# Shaping a nanobody to an ABM domain

A lone glycine, the residue with no side chain, interrupts a helical stretch of our target, an ABM domain-containing protein from Oscillospiraceae. Around it lie small alanines, serine and several acidic residues. The binder is a nanobody (VHH). Every structure and outcome here is a computed prediction, and none has been measured in the laboratory.

Target sequence: MLLLSVKYTARPGGGEKFVREITDSGILDAVRAEDGCISYDYYFSAESPDTVLLIEKWASPEQQEAHIQSAHMAELMNIKEKYILNTAVEKVVL

Starting nanobody: DVQLQASGGGSVQAGGSLRLSCVASQNINDNDLVGWYRQVPGSQRERVALIYNDFTSYAGSVEGRFTISRDNAKNSIYLQMNNLKPEDSAVYYCRAIIPRVYWGQGTQVTVSS

The two are predicted to dock like this:
Amino acid sequence: MLLLSVKYTARPGGGEKFVREITDSGILDAVRAEDGCISYDYYFSAESPDTVLLIEKWASPEQQEAHIQSAHMAELMNIKEKYILNTAVEKVVL
Amino acid sequence: DVQLQASGGGSVQAGGSLRLSCVASQNINDNDLVGWYRQVPGSQRERVALIYNDFTSYAGSVEGRFTISRDNAKNSIYLQMNNLKPEDSAVYYCRAIIPRVYWGQGTQVTVSS
Repeated sequence: MLLLSVKYTARPGGGEKFVREITDSGILDAVRAEDGCISYDYYFSAESPDTVLLIEKWASPEQQEAHIQSAHMAELMNIKEKYILNTAVEKVVL
Repeated sequence: DVQLQASGGGSVQAGGSLRLSCVASQNINDNDLVGWYRQVPGSQRERVALIYNDFTSYAGSVEGRFTISRDNAKNSIYLQMNNLKPEDSAVYYCRAIIPRVYWGQGTQVTVSS
């Protein structure tokens, strides 16, 4: 099992817009329906809504790799470019 | 560049049915996120139905009445709309992510009470 912690630093006012656009586009629903997706959840920092945490769980590294290659993830990267200044990823095999 | 051509709209009495079609100018695969949105003037577009592989999702207001499907051999996406209500009146847009977002020009659905 693979767990990812993805920390986004958004432009001022961009954190909520980023998550809202991913949700409204249906990309979040599609990711959660991907084979091997156990969970995929966004959180906002208590100190700042422009600090966004994403926690992902995948059944295998291969399924997470297939996720990265999907068409809807390519569109997510376009959305990310509009709002996100920095991304920090930590990966834990469970 | 991808073109999406939506059709099948029209006027119908409450309780009636319509079937919307959307034809893409490029191949659509099961792994592409595709669906239907609708818009009433003065409001934002709202999600109606999505399909991705075997996963389908519906807005609560249409669940049980609308069915999304696709035929990849015809590059087509369909929305079967049954038991239509006046609140379903809107312009219906198909949308595909391939991998960029493409929208159809819309087709008007008008449901009379």

Residues are numbered sequentially along each chain, not by an antibody scheme. At the start, binder L33 and L50 lie against that glycine, target G26. Framework Y37 hydrogen-bonds to the backbone of target D24 and S25, and framework R47 forms a salt bridge with target D29. CDR2 covers the region around target A33, while CDR3 reaches from target S25 to the helix carrying A71 and E75.

Substitutions are always in the binder. Each variant is built on, and compared with, the baseline: the best design so far.

## 1. Position 55

Problem: Is F55->V likely to be harmful to binding?

Solution: Yes, likely harmful. In CDR2, F55 rests on target D29 and A33, whereas valine reaches only A33. Binder S57 gains a hydrogen bond to D29, but binder I97 loses target I27. Valine is probably too short to cover this helical surface.

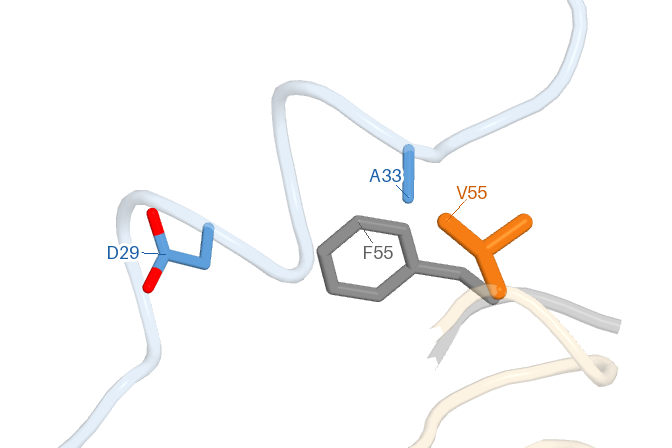
F55->V beside target D29 and A33, with the old side chain gray, the new one orange and target residues blue. These views use one predicted model apiece and draw its polar contacts as dashes; some don't hold up in repeat predictions, and the text doesn't count them.

## 2. Positions 98 and 99

Problem: Will I98->L/P99->S let the binder engage the target more strongly?

Solution: Yes, more strongly, the prediction says. In CDR3, I98 has no steady contact, and leucine just brushes target A71. P99 packs against target A71 and A74, while serine only grazes A74 and N78. These contacts do not explain the gain, and neither substitution can claim it alone. Both join the baseline.

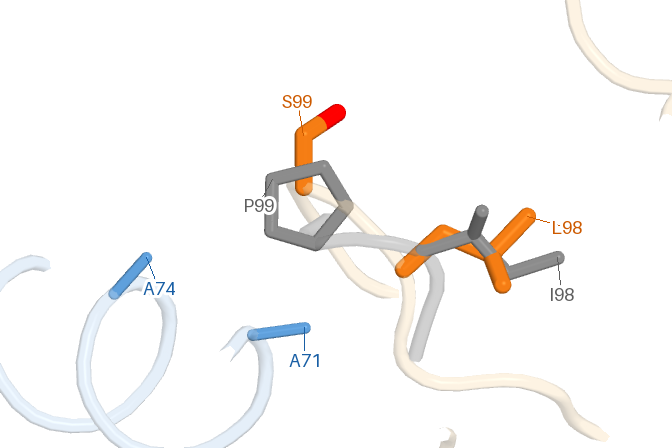
I98->L/P99->S near target A71 and A74.

## 3. Position 32

Problem: Would D32->G help or hurt the interaction with the target?

Solution: It is predicted to hurt. Glycine gives up this CDR1 residue's faint contact with target A71, and binder Y52 loses target A33. Glycine's flexibility may loosen the loop and disturb its neighbors.

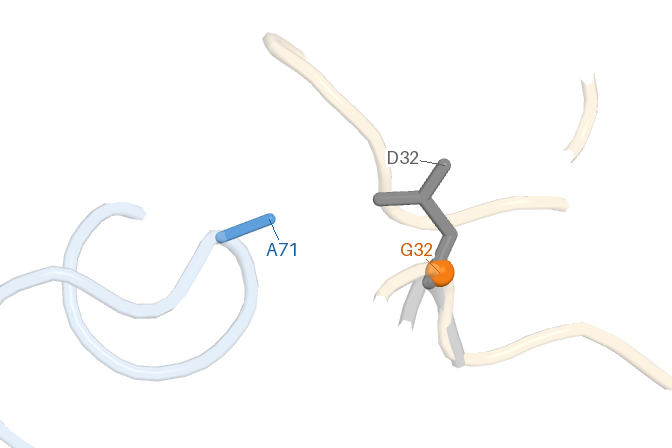
D32->G near target A71.

## 4. Position 52

Problem: Does Y52->L make this a better or a worse binder?

Solution: A much worse one, as modelled. Y52 in CDR2 spreads across target A30, A33, E34 and H72. Leucine keeps only A30, and binder L33 loses target G26. A broad, flat ring seems able to span this patch as a shorter, branched chain cannot.

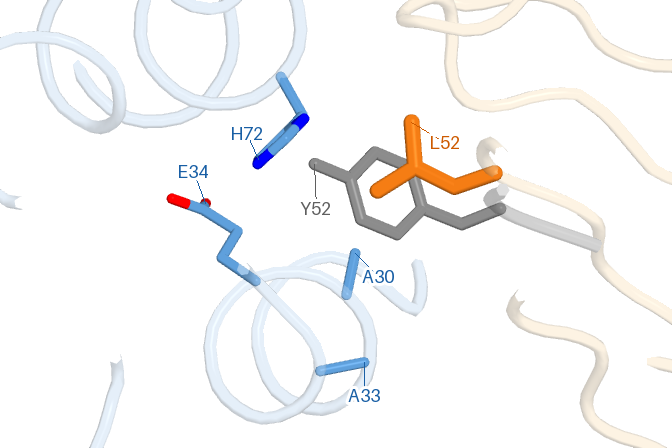
Y52->L with target A30, A33, E34 and H72.

## 5. Positions 52, 95, 99 and 100

Problem: Is the Y52->I/R95->S/S99->M/R100->Y variant better than, worse than or the same as the baseline?

Solution: Far worse in predicted binding. No reliable binding arrangement emerges, so there are no new contacts to read. The variant removes the Y52 ring and R95's hydrogen bond to the target S25 backbone, while S99 and R100 touch the target only lightly. Given variant 4, losing the ring is a plausible contributor.

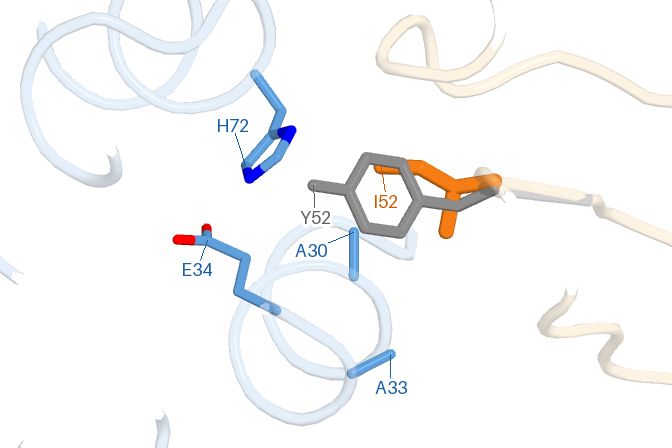
Y52->I, overlaid on the earlier design's pose, with target A30, A33, E34 and H72.

## 6. Positions 34, 55, 98 and 101

Problem: Suppose V34->A/F55->L/L98->I/V101->A were present. Would the nanobody become a poorer binder?

Solution: Yes, a far poorer one is predicted. Yet position 34 stays out of contact, L55 still covers target D29 and A33, and I98 still skims target A71. A101 keeps the packing on target E75 and adds a hydrogen bond through its backbone. The contacts reveal no culprit.

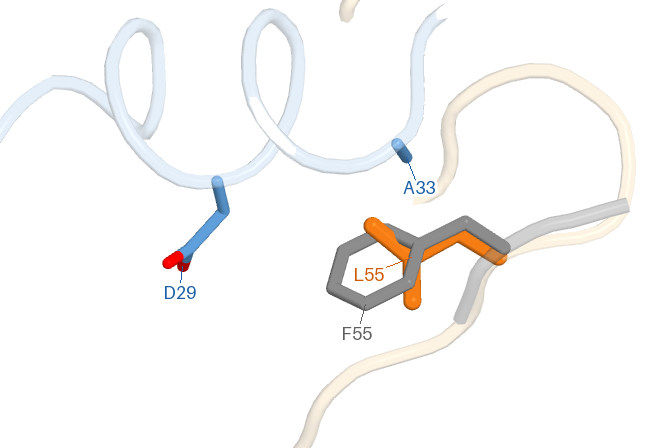
F55->L beside target D29 and A33.

## 7. Positions 95 and 101

Problem: Is R95->S/V101->K likely to be harmful to binding?

Solution: Yes, likely very harmful. Serine loses R95's hydrogen bond to the target S25 backbone. Lysine takes over that bond but gives up V101's packing on target E75. CDR3 thus appears to lose part of its hold, though the blame cannot be divided between the two substitutions.

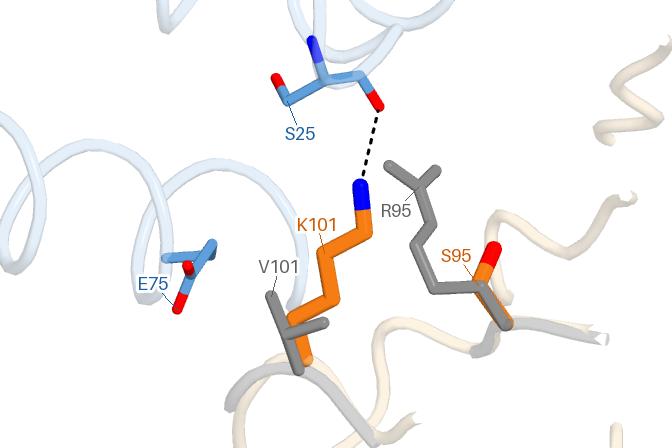
R95->S/V101->K with target S25 and E75.

## 8. Position 99

Problem: Will S99->F let the binder engage the target more strongly?

Solution: No, about as strongly, by prediction. Serine's glancing contacts with target A74 and N78 give way to a ring packed on A71 and A74. Covering these alanines apparently adds little, and serine stays.

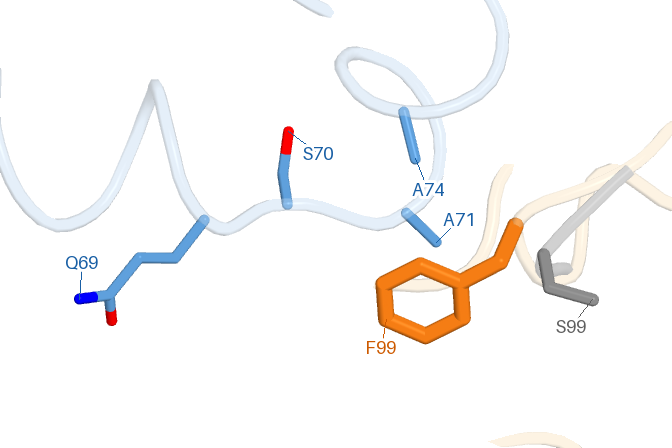
S99->F near target Q69, S70, A71 and A74.

## 9. Position 50

Problem: Would L50->Q help or hurt the interaction?

Solution: Neither, really, in the model. In this baseline, CDR2's L50 only grazes target G26. Glutamine packs against it and hydrogen-bonds to its backbone, while binder R47 gains G26 and binder I97 gains target A71. However, binder L33 loses G26, Y37 loses its bond to target D24, and F55 loses target D29. Gains and losses seem to cancel, and leucine stays.

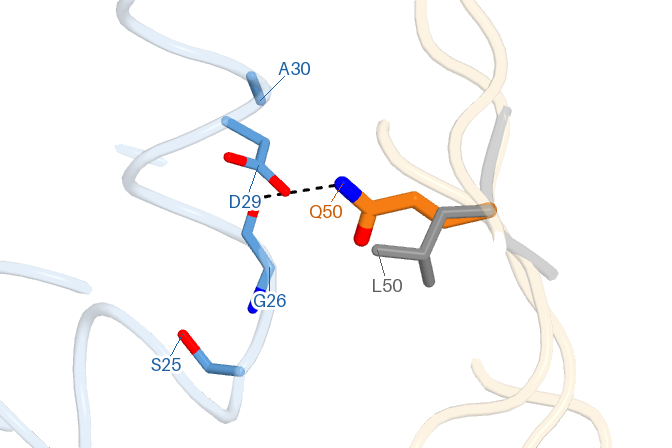
L50->Q with target S25, G26, D29 and A30.

## 10. Position 31

Problem: Does N31->Q make this a better or a worse binder?

Solution: Neither; predicted binding stays comparable. Both amides only brush target H72 from CDR1, so the extra length seems to find nothing useful. The baseline is unchanged.

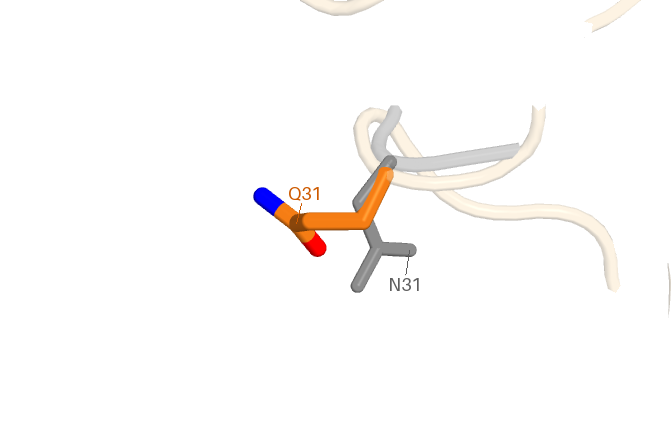
N31->Q, with no target residue close enough to be drawn.

## 11. Position 101

Problem: Is the V101->A variant better than, worse than or the same as the baseline?

Solution: Better, as computed. Valine packs against target E75, whereas alanine hydrogen-bonds to it through the binder's backbone. A smaller side chain may let the main chain approach. The same substitution appears in variant 6, which shows how a combination can hide a useful change. A101 is carried forward.

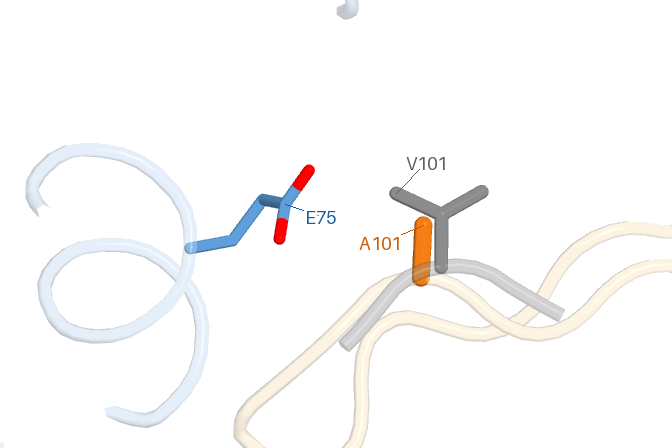
V101->A beside target E75.

## 12. Position 50

Problem: Suppose L50->F were present. Would the nanobody become a poorer binder?

Solution: Yes, far poorer by prediction. Leucine now packs on target G26, but phenylalanine makes only marginal contact with G26 and D29. Binder R47 also loses a hydrogen bond to the target T23 backbone. Since flexible glutamine is tolerated here, the rigid ring is probably too bulky for this close approach.

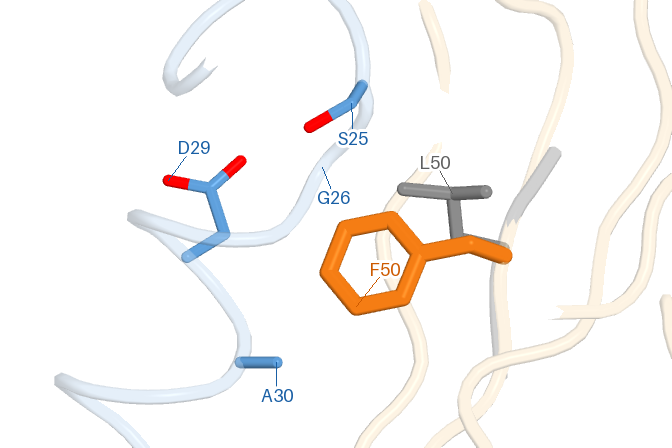
L50->F with target S25, G26, D29 and A30.

## 13. Position 99

Problem: Is S99->W likely to be harmful to binding?

Solution: Yes, likely harmful. Serine skims target A71, A74, E75 and N78. Tryptophan packs on target S70, A71 and A74, and binder R95 gains packing on target S25. The added contact does not explain the decline. With phenylalanine neutral, the larger ring may exceed what this loop comfortably holds.

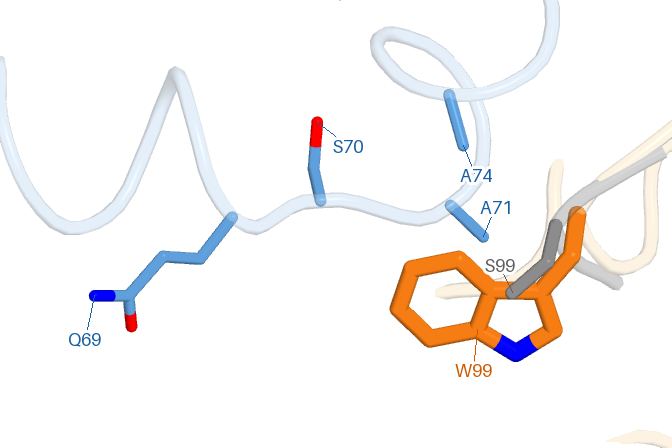
S99->W near target Q69, S70, A71 and A74.

## 14. Position 52

Problem: Will Y52->R let the binder engage the target more strongly?

Solution: No, it is expected to bind far less strongly, and the model cannot place the nanobody with confidence. Although target E34 is acidic, a positive charge evidently cannot replace the ring's fit across target A30, A33, E34 and H72.

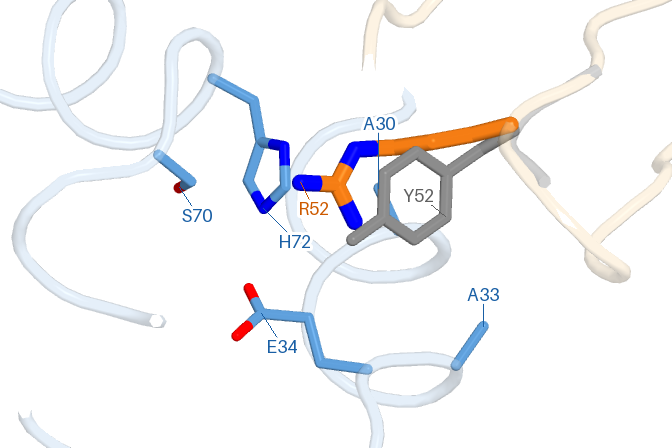
Y52->R, overlaid on the earlier design's pose, with target A30, A33, E34, S70 and H72.

## 15. Positions 57, 97, 98 and 100

Problem: Would S57->T/I97->P/L98->I/R100->G help or hurt the interaction?

Solution: It is predicted to hurt badly, leaving no dependable model of the complex. I97 packs on target I27, H72 and E75, while the other replaced residues make only light contacts. Proline restricts a backbone and glycine frees it, so CDR3 may be reshaped, but no single cause is isolated.

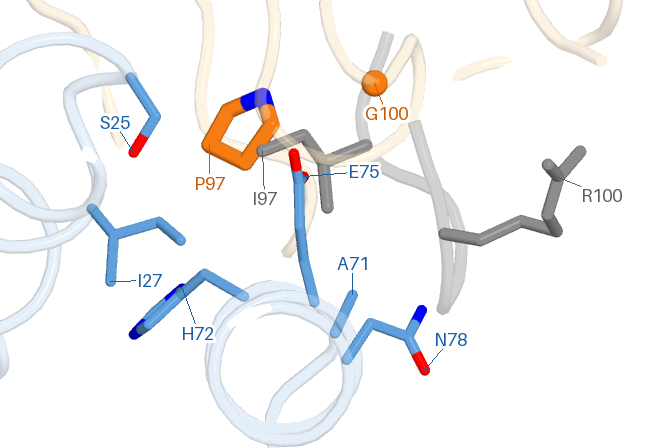
I97->P/R100->G with target S25, I27, A71, H72, E75 and N78.

## 16. Position 95

Problem: Does R95->Y make this a better or a worse binder?

Solution: A better binder, according to the prediction. Tyrosine preserves the hydrogen bond to the target S25 backbone and also packs against that residue. Binder A101 gains packing on target E75, although binder L33 loses target I27. A ring tipped with a hydrogen-bond donor seems to suit the spot, and Y95 enters the baseline.

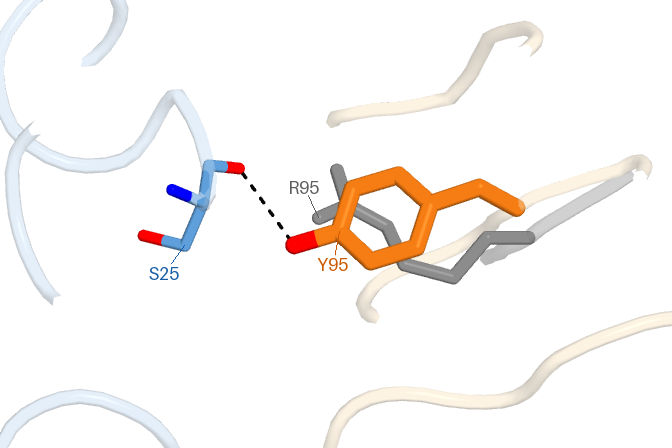
R95->Y beside target S25.

## 17. Positions 55 and 95

Problem: Is the F55->E/Y95->L variant better than, worse than or the same as the baseline?

Solution: Far worse in the model, which finds no trustworthy docking. Glutamate puts a negative charge where F55 rests on target D29 and A33, inviting repulsion from the aspartate. Leucine's side chain cannot make Y95's hydrogen bond to target S25. Either or both could be responsible.

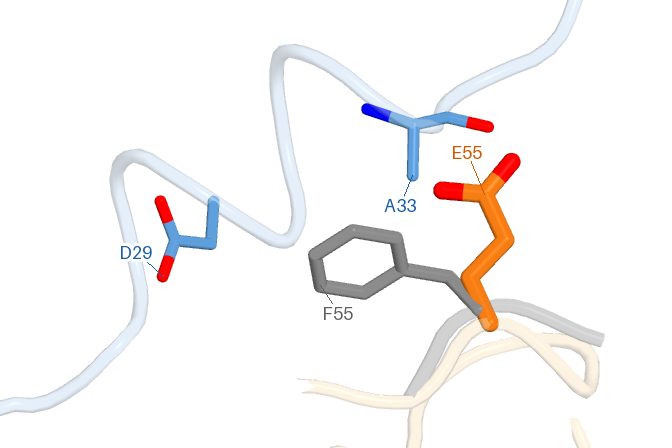
F55->E, overlaid on the earlier design's pose, with target D29 and A33.

## 18. Positions 32, 34, 53 and 57

Problem: Suppose D32->N/V34->A/N53->R/S57->K were present. Would the nanobody become a poorer binder?

Solution: No, a better one is predicted. In CDR2, position 53 goes from no steady contact to a salt bridge with target D35. Position 57 goes from grazing target D29 to packing and forming a salt bridge with it, and binder L50 also gains D29. In CDR1, position 32 still brushes target A71 and position 34 remains out of contact. Charge pairing is a plausible explanation, though no substitution is isolated. All four are kept.

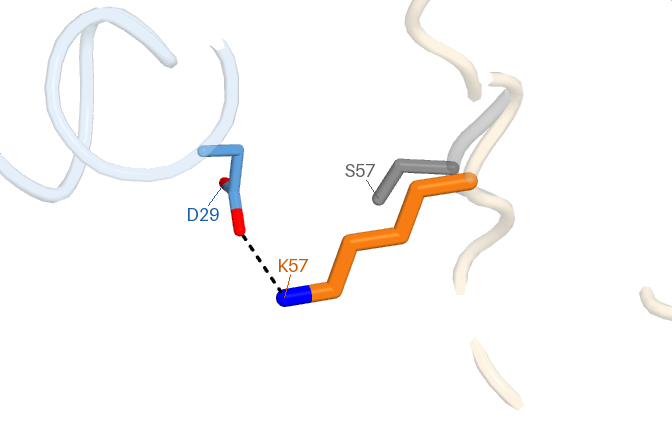
S57->K beside target D29.

## 19. Positions 53, 55, 98 and 99

Problem: Is R53->L/F55->W/L98->I/S99->T likely to be harmful to binding?

Solution: Yes, likely harmful. L53 trades the salt bridge with target D35 for a faint touch on target A33. W55 keeps target D29 but loses A33, and binder L50 loses D29. Positions 98 and 99 remain peripheral. The thinner CDR2 interface may account for the decline, and the baseline stands.

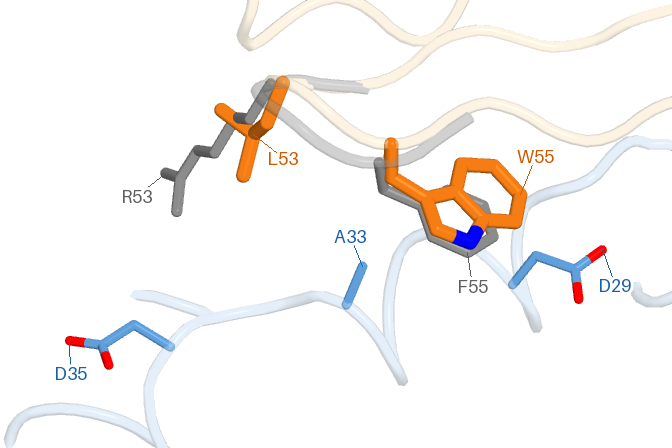
R53->L/F55->W with target D29, A33 and D35.

## The resulting design

The best design is variant 18, carrying D32->N/V34->A/N53->R/S57->K/R95->Y/I98->L/P99->S/V101->A. It is predicted to bind far better than the start, and its interface is modelled with confidence.

Final nanobody: DVQLQASGGGSVQAGGSLRLSCVASQNINDNNLAGWYRQVPGSQRERVALIYRDFTKYAGSVEGRFTISRDNAKNSIYLQMNNLKPEDSAVYYCYAILSRAYWGQGTQVTVSS

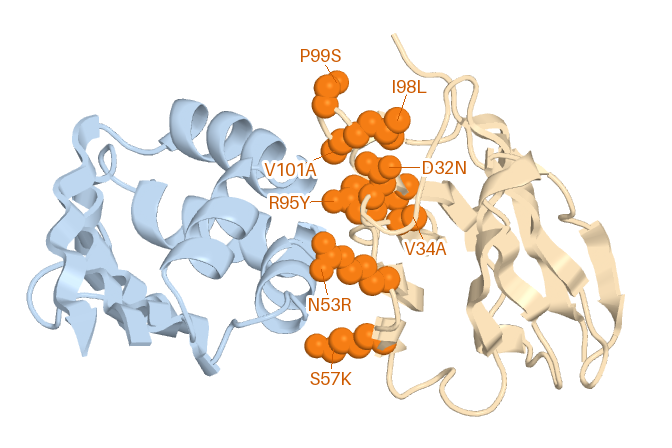
The whole final complex, with the target pale blue, the binder pale orange and side chains that differ from the start as orange spheres.

## What this target wants

The predictions favor aromatic cover in CDR2: binder Y52 across target A30, A33, E34 and H72, and binder F55 over target D29 and A33. They also favor hydrogen bonds to the target backbone at T23, D24 and S25, supplied by binder R47, Y37 and Y95. Binder L33 and L50 cover target G26, where position 50 suits a medium-sized, flexible side chain.

Positive residues appear to belong opposite the aspartates, with binder R47 and K57 at target D29 and binder R53 at target D35, although none is tested alone. In CDR3, the favored design keeps hydrophobic I97 against target I27, H72 and E75, with a small residue at 101 whose backbone reaches E75.

The predictions argue against replacing Y52, and against valine at binder position 55, phenylalanine at 50, glycine at 32 and tryptophan at 99. An acid facing target D29 and proline at binder position 97 are also suspect, though seen only in combinations. Extra contact alone is a poor guide: added bulk against target A71 and A74 brings no predicted benefit.